The target was a DUF2695 domain-containing protein: MPVVRKREIENLEQLSGEELEAFLDSLPEQQHTISDLIDFVEDELYENECNHSLQYSMRFMMDNRLDFPKLTSWLNENGGYCDCKVMEQIAPIWRAKFGDD

The starting binder was a nanobody, numbered sequentially along its chain: QVQLQESGGGLVQAGGSLRLSCAASGYVDHFDIMGWYRQAPGKEREFVAAIISDGYPTYADSVKGRFTISRDNAKNTVYLQMNSLKPEDTAVYYCAAVEIADEEITAYWGQGTQVTVSS

This is the structural model for those sequences.
């Protein structure tokens, strides 16, 4: 693993080769599952306001029987401490690297 | 410092019931999600049930209809009522919870409580 930064995804777009593979290996879930979480949160926020919690992220985690302590910790480490922050702080960087919608 | 403590485990005959409780020591304003995982010897930890602060519950397929999760938000306590127990339910049951406060998320795990279901 690279020497630690506070947010693993901060330089995600710049990762390649072994650093990218190490990042992928460090994820709490498969890459596509994290992409699906982001898409779910976005869809829910179209219809509802963020209540400054992980309401929709947690719903996705529960519906998919994911490890909610591990995944919520990962979101927090990357600035996603509520659903709107997931969309503001994580989604743009994630989608720039992995997501072509 | 906040710690989760499980209680209510033990030995029970197949077809019997147990009620697990998990309470926080120390001060927490509220938990946003609380839940239960279990781990049988030689197996990976698996999801059992979870409940969001608004009372919405989710269950693993293997326990749905037999187990009921509930919470008391005033006490920051989660319960798992386990009915129609089977030997396959034998495991250490772990409580987990997440607190979201301002710009920080904290996850907590309990130490586990043994549930043994004899045939």
């Amino acid at each position: 693993m690279p020497v630690v930064r506070k947010r693993e995804i901060e330089n995600l777009e710049q990762l390649s080769g072994e650093e990218l593979e190490a990042f992928l290996d460090s994820l709490p879930e498969q890459q596509h599952t994290i992409s699906d979480l982001i898409d779910f949160v976005e869809d829910e926020l179209y219809e509802n306001e963020c209540n400054h919690s992980l309401q929709y992220s947690m719903r996705f985690m529960m519906d998919n029987r994911l490890d909610f302590p591990k995944l919520t910790s990962w979101l927090n480490e990357n600035g996603g401490y509520c659903d709107c922050k997931v969309m503001e702080q994580i989604a743009p960087i994630w989608r720039a690297k992995f997501g072509d919608d | 410092q906040v710690q989760l403590q499980e209680s209510g485990g033990g030995l029970v005959q197949a077809g019997g019931s147990l009620r697990l409780s998990c309470a926080a020591s120390g001060y927490v304003d509220h938990f946003d999600i609380m839940g239960w995982y279990r781990q049988a010897p030689g197996k990976e930890r698996e999801f059992v049930a979870a409940i969001i602060s608004d009372g919405y519950p989710t269950y693993a397929d293997s326990v749905k209809g037999r187990f009921t999760i509930s919470r008391d938000n005033a006490k920051n306590t989660v319960y798992l009522q386990m009915n129609s127990l089977k030997p396959e339910d034998t495991a250490v049951y772990y409580c987990a919870a997440v607190e979201i406060a301002d710009e920080e998320i904290t996850a907590y795990w309990g130490q586990g409580t043994q549930v043994t279901v004899s045939s």

All structures and changes in binding described here were computed, and none was measured.

The first mutant changed the binder's Ala50 to Val in CDR2, where the alanine methyl sat against the target's Met62 and Phe68. Our calculations indicated that the substitution disfavored complex formation. No reliable pose emerged, so there were no new contacts to inspect, but a branched side chain may have needed more room than the site offered. The starting design remained the reference, the best design so far.

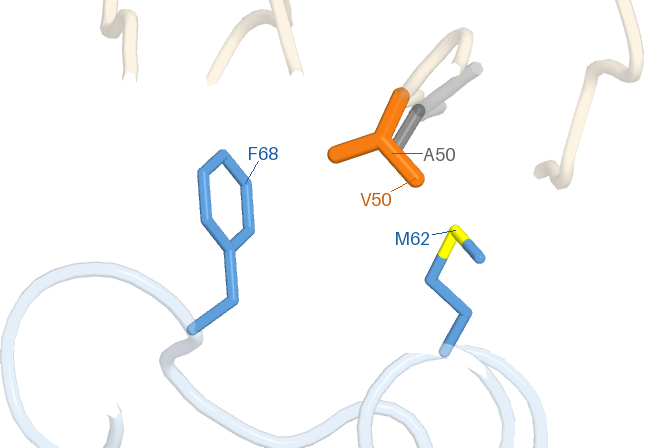
Ala50 to Val beside the target's Met62 and Phe68, with the old side chain in gray, the new one in orange and target residues in blue. The close-ups each come from a single predicted structure, whose polar contacts are dashed; some don't hold up in repeat predictions, and the text doesn't count them.

Also in CDR2, Pro57 to Thr replaced a residue that only grazed the target's Met62. This variant showed improved predicted binding and became the reference. Threonine made hardly any contact either, but its neighbor in the binder, Tyr56, now leaned on Met62. The benefit was probably indirect, with removal of the proline ring letting the backbone settle and bring the tyrosine to the target.

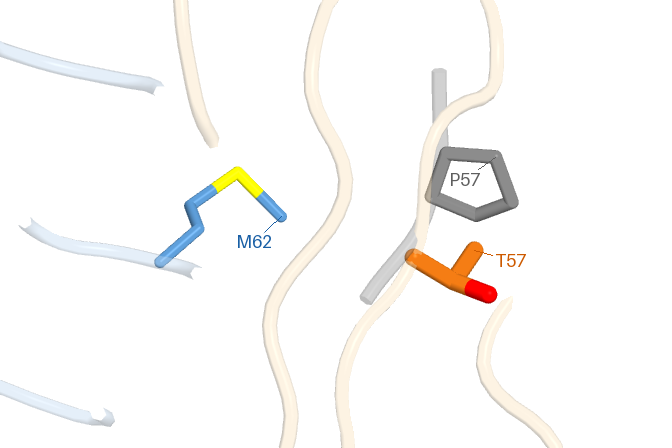
Pro57 to Thr, shown with the target's Met62.

In CDR1, Asp32 to Phe put an aromatic ring where a short acidic side chain had rested on the target's Met58. Under this substitution, predicted affinity went down. The ring reached the target's Ser53 and Leu54 as well as Met58, but the binder's Ile100 lost its own contact with Met58. The added surface apparently did not make up for disturbing CDR3 or giving up the aspartate.

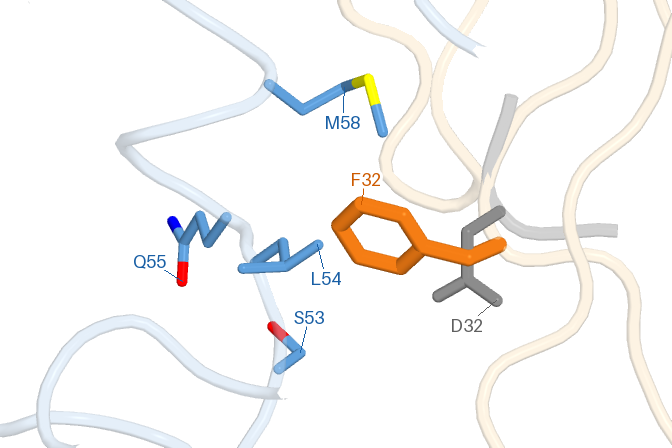
Asp32 to Phe among the target's Ser53, Leu54, Gln55 and Met58.

Asp32 to Leu offered the same target methionine a nonpolar side chain much closer to aspartate in shape. The calculations indicated that this made the complex less favorable. Leucine kept the Met58 contact, and the binder's Asp54 gained a salt bridge to the target's Arg59, yet Ile100 again came away from Met58. Matching the shape of aspartate seemed insufficient, which suggested a role for the carboxylate itself.

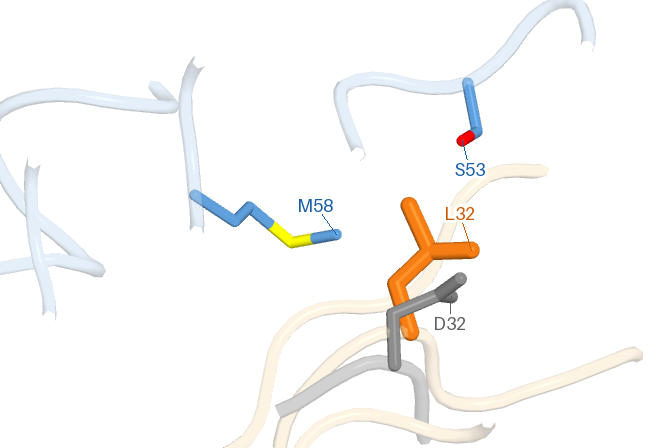
Asp32 to Leu, with the target's Ser53 and Met58.

Ala107 to Ser added a hydroxyl to a CDR3 residue lying against the target's Pro69. The variant showed essentially unchanged binding in the model, and the reference kept its alanine. Serine met Pro69 just as alanine had, so the hydroxyl appeared to be accommodated without finding anything useful to do.

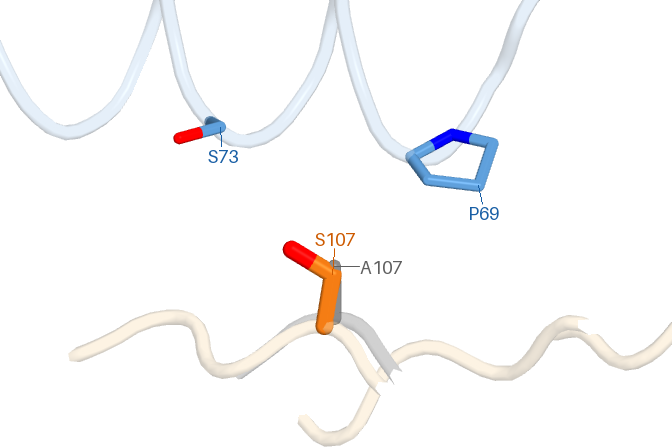
Ala107 to Ser near the target's Pro69 and Ser73.

Ile105 to Ser shortened a CDR3 side chain that had spanned the target's Leu54, Thr72, Asn76 and Tyr81. With this change, computed affinity fell. Serine still touched Asn76 and made a backbone hydrogen bond to it, but no longer reached the others. The binder's Val98 picked up a contact with the target's Pro69, which was presumably poor compensation for the lost nonpolar packing.

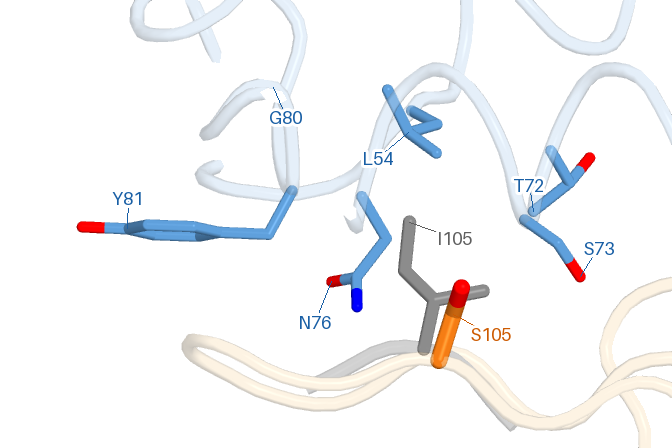
Ile105 to Ser, with target residues including Leu54, Thr72, Asn76 and Tyr81.

Next door, Glu104 to Lys reversed the charge of a residue that only brushed the target's Asn76 and Tyr81. By our calculations the substitution was about neutral toward complex formation, and it was not carried forward. Lysine stayed just as peripheral, suggesting that the target was fairly indifferent to the charge at this position.

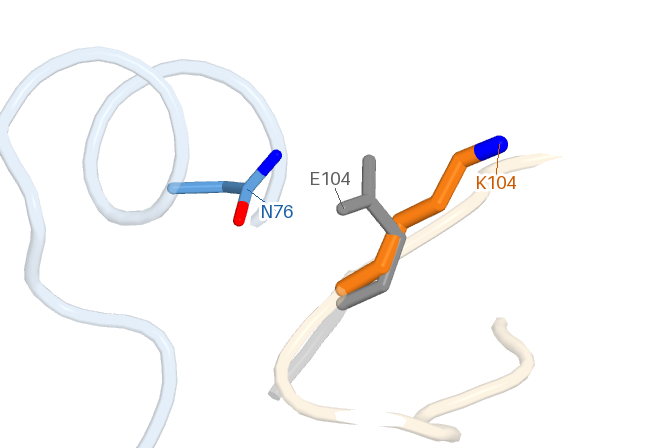
Glu104 to Lys beside the target's Asn76.

Ala97 to Leu enlarged a residue at the base of CDR3 that had made only marginal contact with the target's Phe68. The mutant showed reduced predicted binding, and it could not be placed on the target with confidence. Contacts therefore offered no explanation, although leucine may have crowded the nanobody's own structure where it supports the loop.

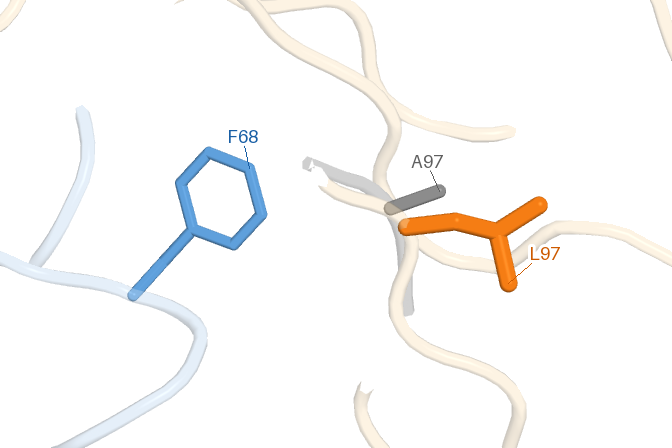
Ala97 to Leu, shown with the target's Phe68.

Back in CDR1, Asp32 to Tyr exchanged the aspartate on the target's Met58 for a ring bearing a polar tip. Under this substitution, modelled affinity dropped. Tyrosine held on to Met58 and the binder's Val98 joined it there, but Ile100 lost the target's Leu54 and Ile105 lost the target's Thr72. As with phenylalanine and leucine, replacing Asp32 seemed to unsettle the packing of CDR3.

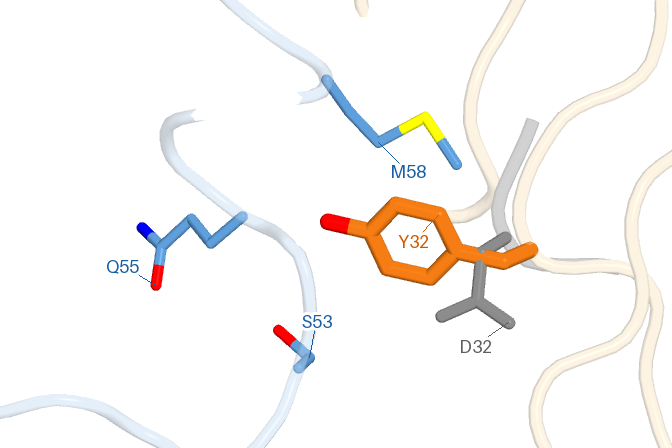
Asp32 to Tyr among the target's Ser53, Gln55 and Met58.

Ile105 to Val trimmed a single carbon from the CDR3 side chain that lay across the target's Leu54, Thr72, Asn76 and Tyr81. Our calculations indicated that this favored complex formation, and Val105 joined Thr57 in the reference. Valine gave up Leu54 but retained the rest, with a backbone hydrogen bond to Asn76. Elsewhere, the binder's Tyr56 reached the target's Asp63, and the binder's Lys64 no longer sat close to the like-charged Arg65 of the target. A smaller but still nonpolar, branched residue may have let the whole nanobody seat more comfortably.

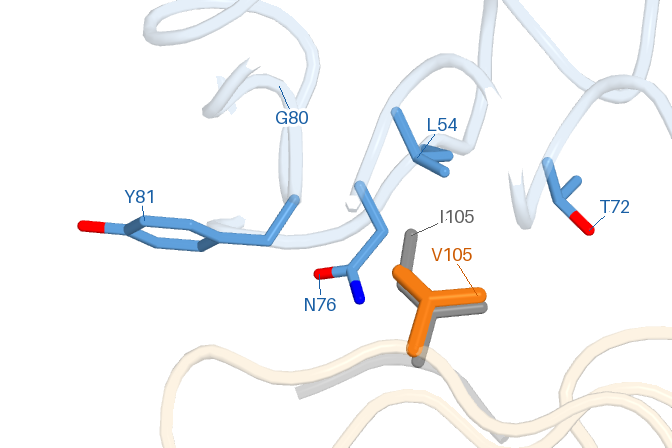
Ile105 to Val, with the target's Leu54, Thr72, Asn76, Gly80 and Tyr81.

Val105 to Asn then put an amide of similar size where valine had touched the target's Thr72, Asn76 and Tyr81. This variant showed greatly reduced predicted binding. Asparagine kept the backbone hydrogen bond to Asn76 and added a hydrogen bond to the backbone of Tyr81, but the packing was gone. The binder's Ile52 and Tyr56 also lost the target's Met58 and Asp63, respectively, and Lys64 was again near the target's Arg65. Together with the serine result, this argued that polar bonds could not replace nonpolar contact here.

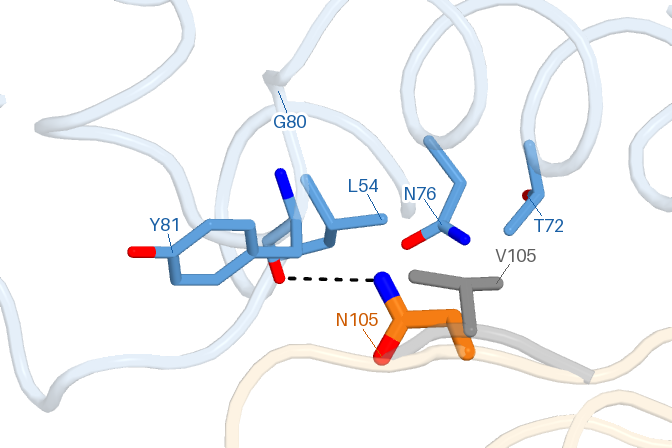
Val105 to Asn, with target residues including Thr72, Asn76 and Tyr81.

Tyr59 to Trp enlarged a CDR2 residue that hydrogen-bonded through its backbone to the target's Arg65. Predicted affinity held about steady, and the reference kept tyrosine. Tryptophan made the same bond, as one might expect of a main-chain interaction that depends little on which ring is attached.

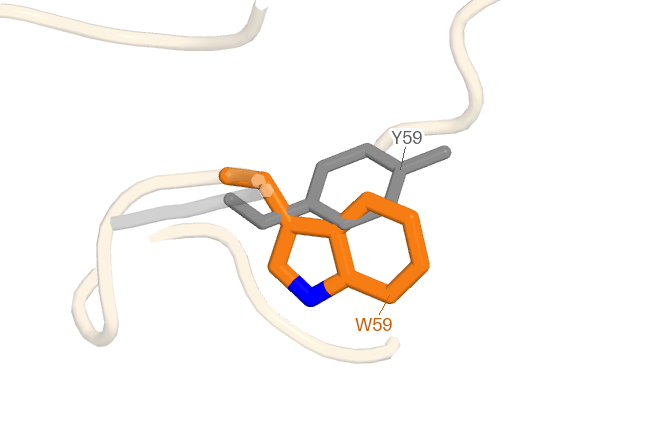
Tyr59 to Trp, with no target residue near enough to be drawn.

Asp32 to Thr placed a small, polar but uncharged residue at the CDR1 contact with the target's Met58. The calculations indicated that complex formation was disfavored. Threonine still touched Met58, but the salt bridge from the binder's Arg45 to the target's Asp67 disappeared, as did the contacts of Ile52 and Tyr56 with the target's Met58 and Asp63. Bulk alone could thus not account for the results at position 32, and the charge or hydrogen-bonding geometry of aspartate probably mattered.

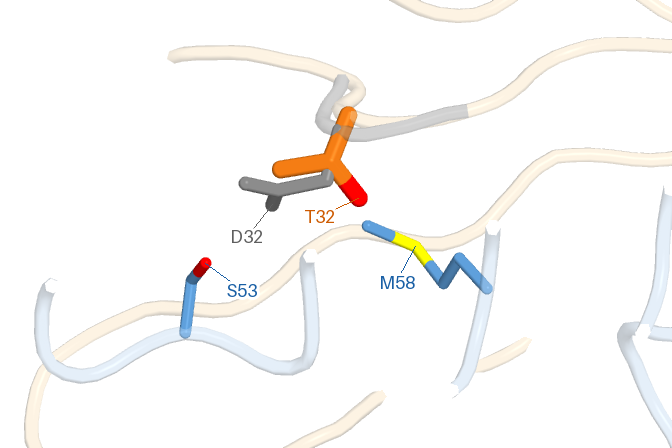
Asp32 to Thr beside the target's Ser53 and Met58.

Ala96 to Gly removed a methyl group at the start of CDR3 that had rested on the target's Phe68. The mutant showed weaker binding in the model. Glycine only skimmed the target's Phe68 and Pro69, while the binder's Ile52 left the target's Met58 and Lys64 approached the target's Arg65. Losing the methyl likely left a small gap against the ring and may also have loosened the backbone.

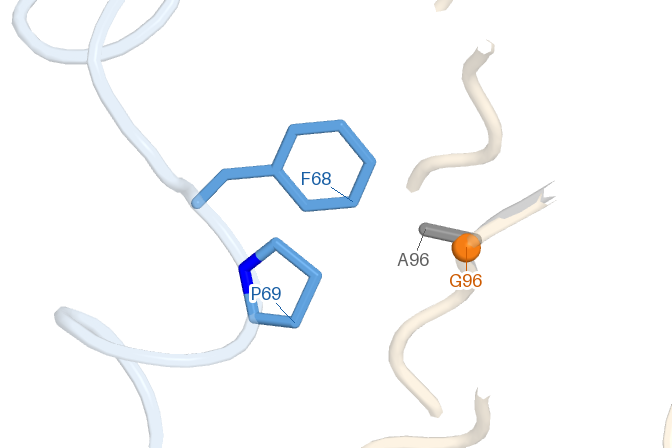
Ala96 to Gly near the target's Phe68 and Pro69.

Ala96 to Leu instead replaced that methyl on the target's Phe68 with a much larger group. Under this substitution, predicted affinity went down sharply. Leucine still contacted Phe68, but the binder's framework residue Tyr37 lost its hydrogen bonds to the target backbone at Leu66 and Phe68, along with its contact with Asp67. The binder gained a hydrogen bond from Asp54 to the target's Gln55 and a contact from Val105 to the target's Ser73. The extra bulk seemed to have levered the target away from Tyr37, leaving alanine the best fit of the sizes tried.

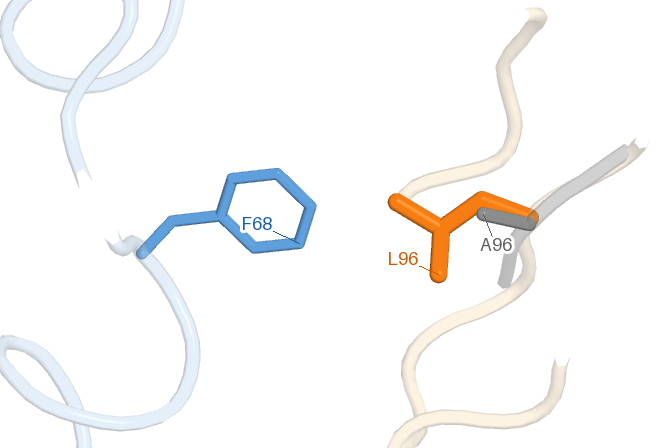
Ala96 to Leu beside the target's Phe68, with the old binder superimposed on the new pose.

Ile52 to Leu moved the branch point of a CDR2 side chain that touched the target's Met58, Arg59 and Met62. Our calculations indicated that the change favored the complex, and this mutant became the reference. Leucine stayed on both methionines and let go of Arg59. The contacts did not explain the gain, though leucine may have fitted the methionine surface with less strain.

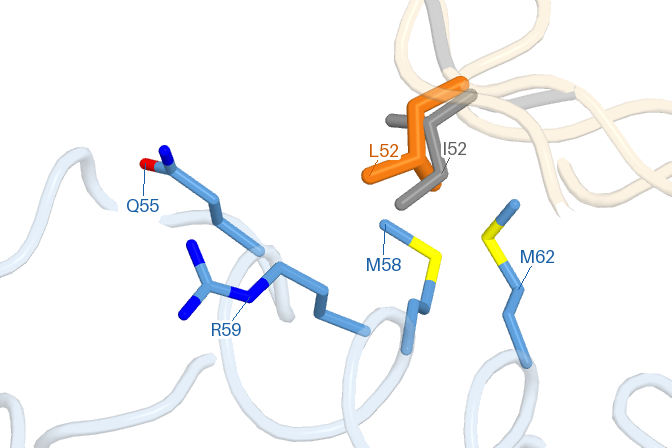
Ile52 to Leu among the target's Gln55, Met58, Arg59 and Met62.

Ala50 to Leu lengthened the small CDR2 side chain tucked against the target's Met62 and Phe68. The variant showed much poorer predicted binding and yielded no trustworthy pose. Since valine had also been disfavored here, the simplest reading was that this site had room for little more than a methyl group.

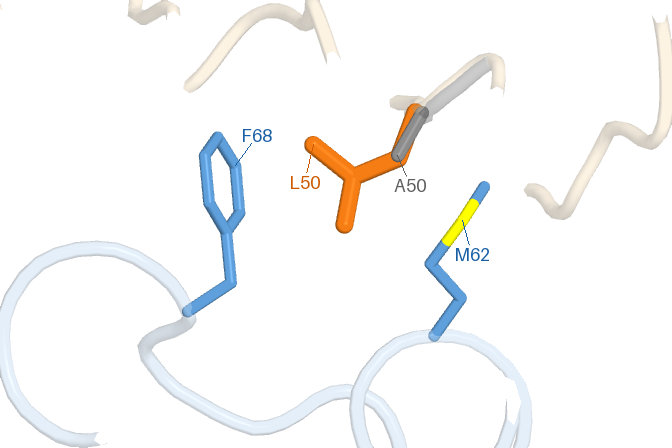
Ala50 to Leu, shown with the target's Met62 and Phe68.

The best design overall carried Pro57 to Thr, Ile105 to Val and Ile52 to Leu. It had a confidently modelled interface and was predicted to bind far better than the starting nanobody.

Its sequence was: QVQLQESGGGLVQAGGSLRLSCAASGYVDHFDIMGWYRQAPGKEREFVAAILSDGYTTYADSVKGRFTISRDNAKNTVYLQMNSLKPEDTAVYYCAAVEIADEEVTAYWGQGTQVTVSS

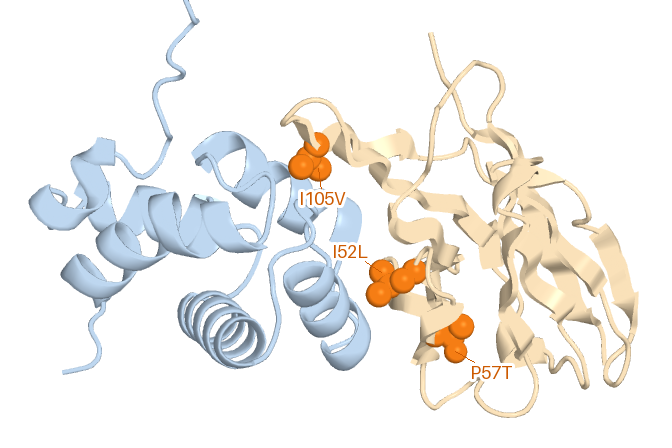
The whole final complex, with the target in pale blue, the binder in pale orange and the side chains that differ from the start as orange spheres.

Taken together, the predictions favored a binder that covered the target's Met58, Met62, Phe68 and Pro69 with closely fitted, mostly nonpolar side chains. The binder's Ile33, Ala50, Leu52, Ala96, Val98, Ala107 and Trp109 supplied much of that surface, although Ile33, Val98 and Trp109 were never varied. Alanine was preferred at positions 50 and 96, both facing the target's Phe68, and leucine over isoleucine at 52. At 105, against the target's Thr72, Asn76 and Tyr81, a compact nonpolar valine did best. Threonine was preferred to proline at 57, perhaps because it helped Tyr56 reach the target.

Around that core, the favored model relied on polar contacts. The binder's Tyr37 hydrogen-bonded to the target backbone, and its Arg45 and Asp61 formed salt bridges with the target's Asp67 and Arg65. The binder's Asp32, which hydrogen-bonded to the target's Ser53 in the final complex, outranked every replacement tried, whereas the substitutions at 59, 104 and 107 made little difference. The predictions argued against adding bulk at binder positions 50, 96 or 97, removing the methyl at 96, making 105 polar, or trading away Asp32 for more hydrophobic surface.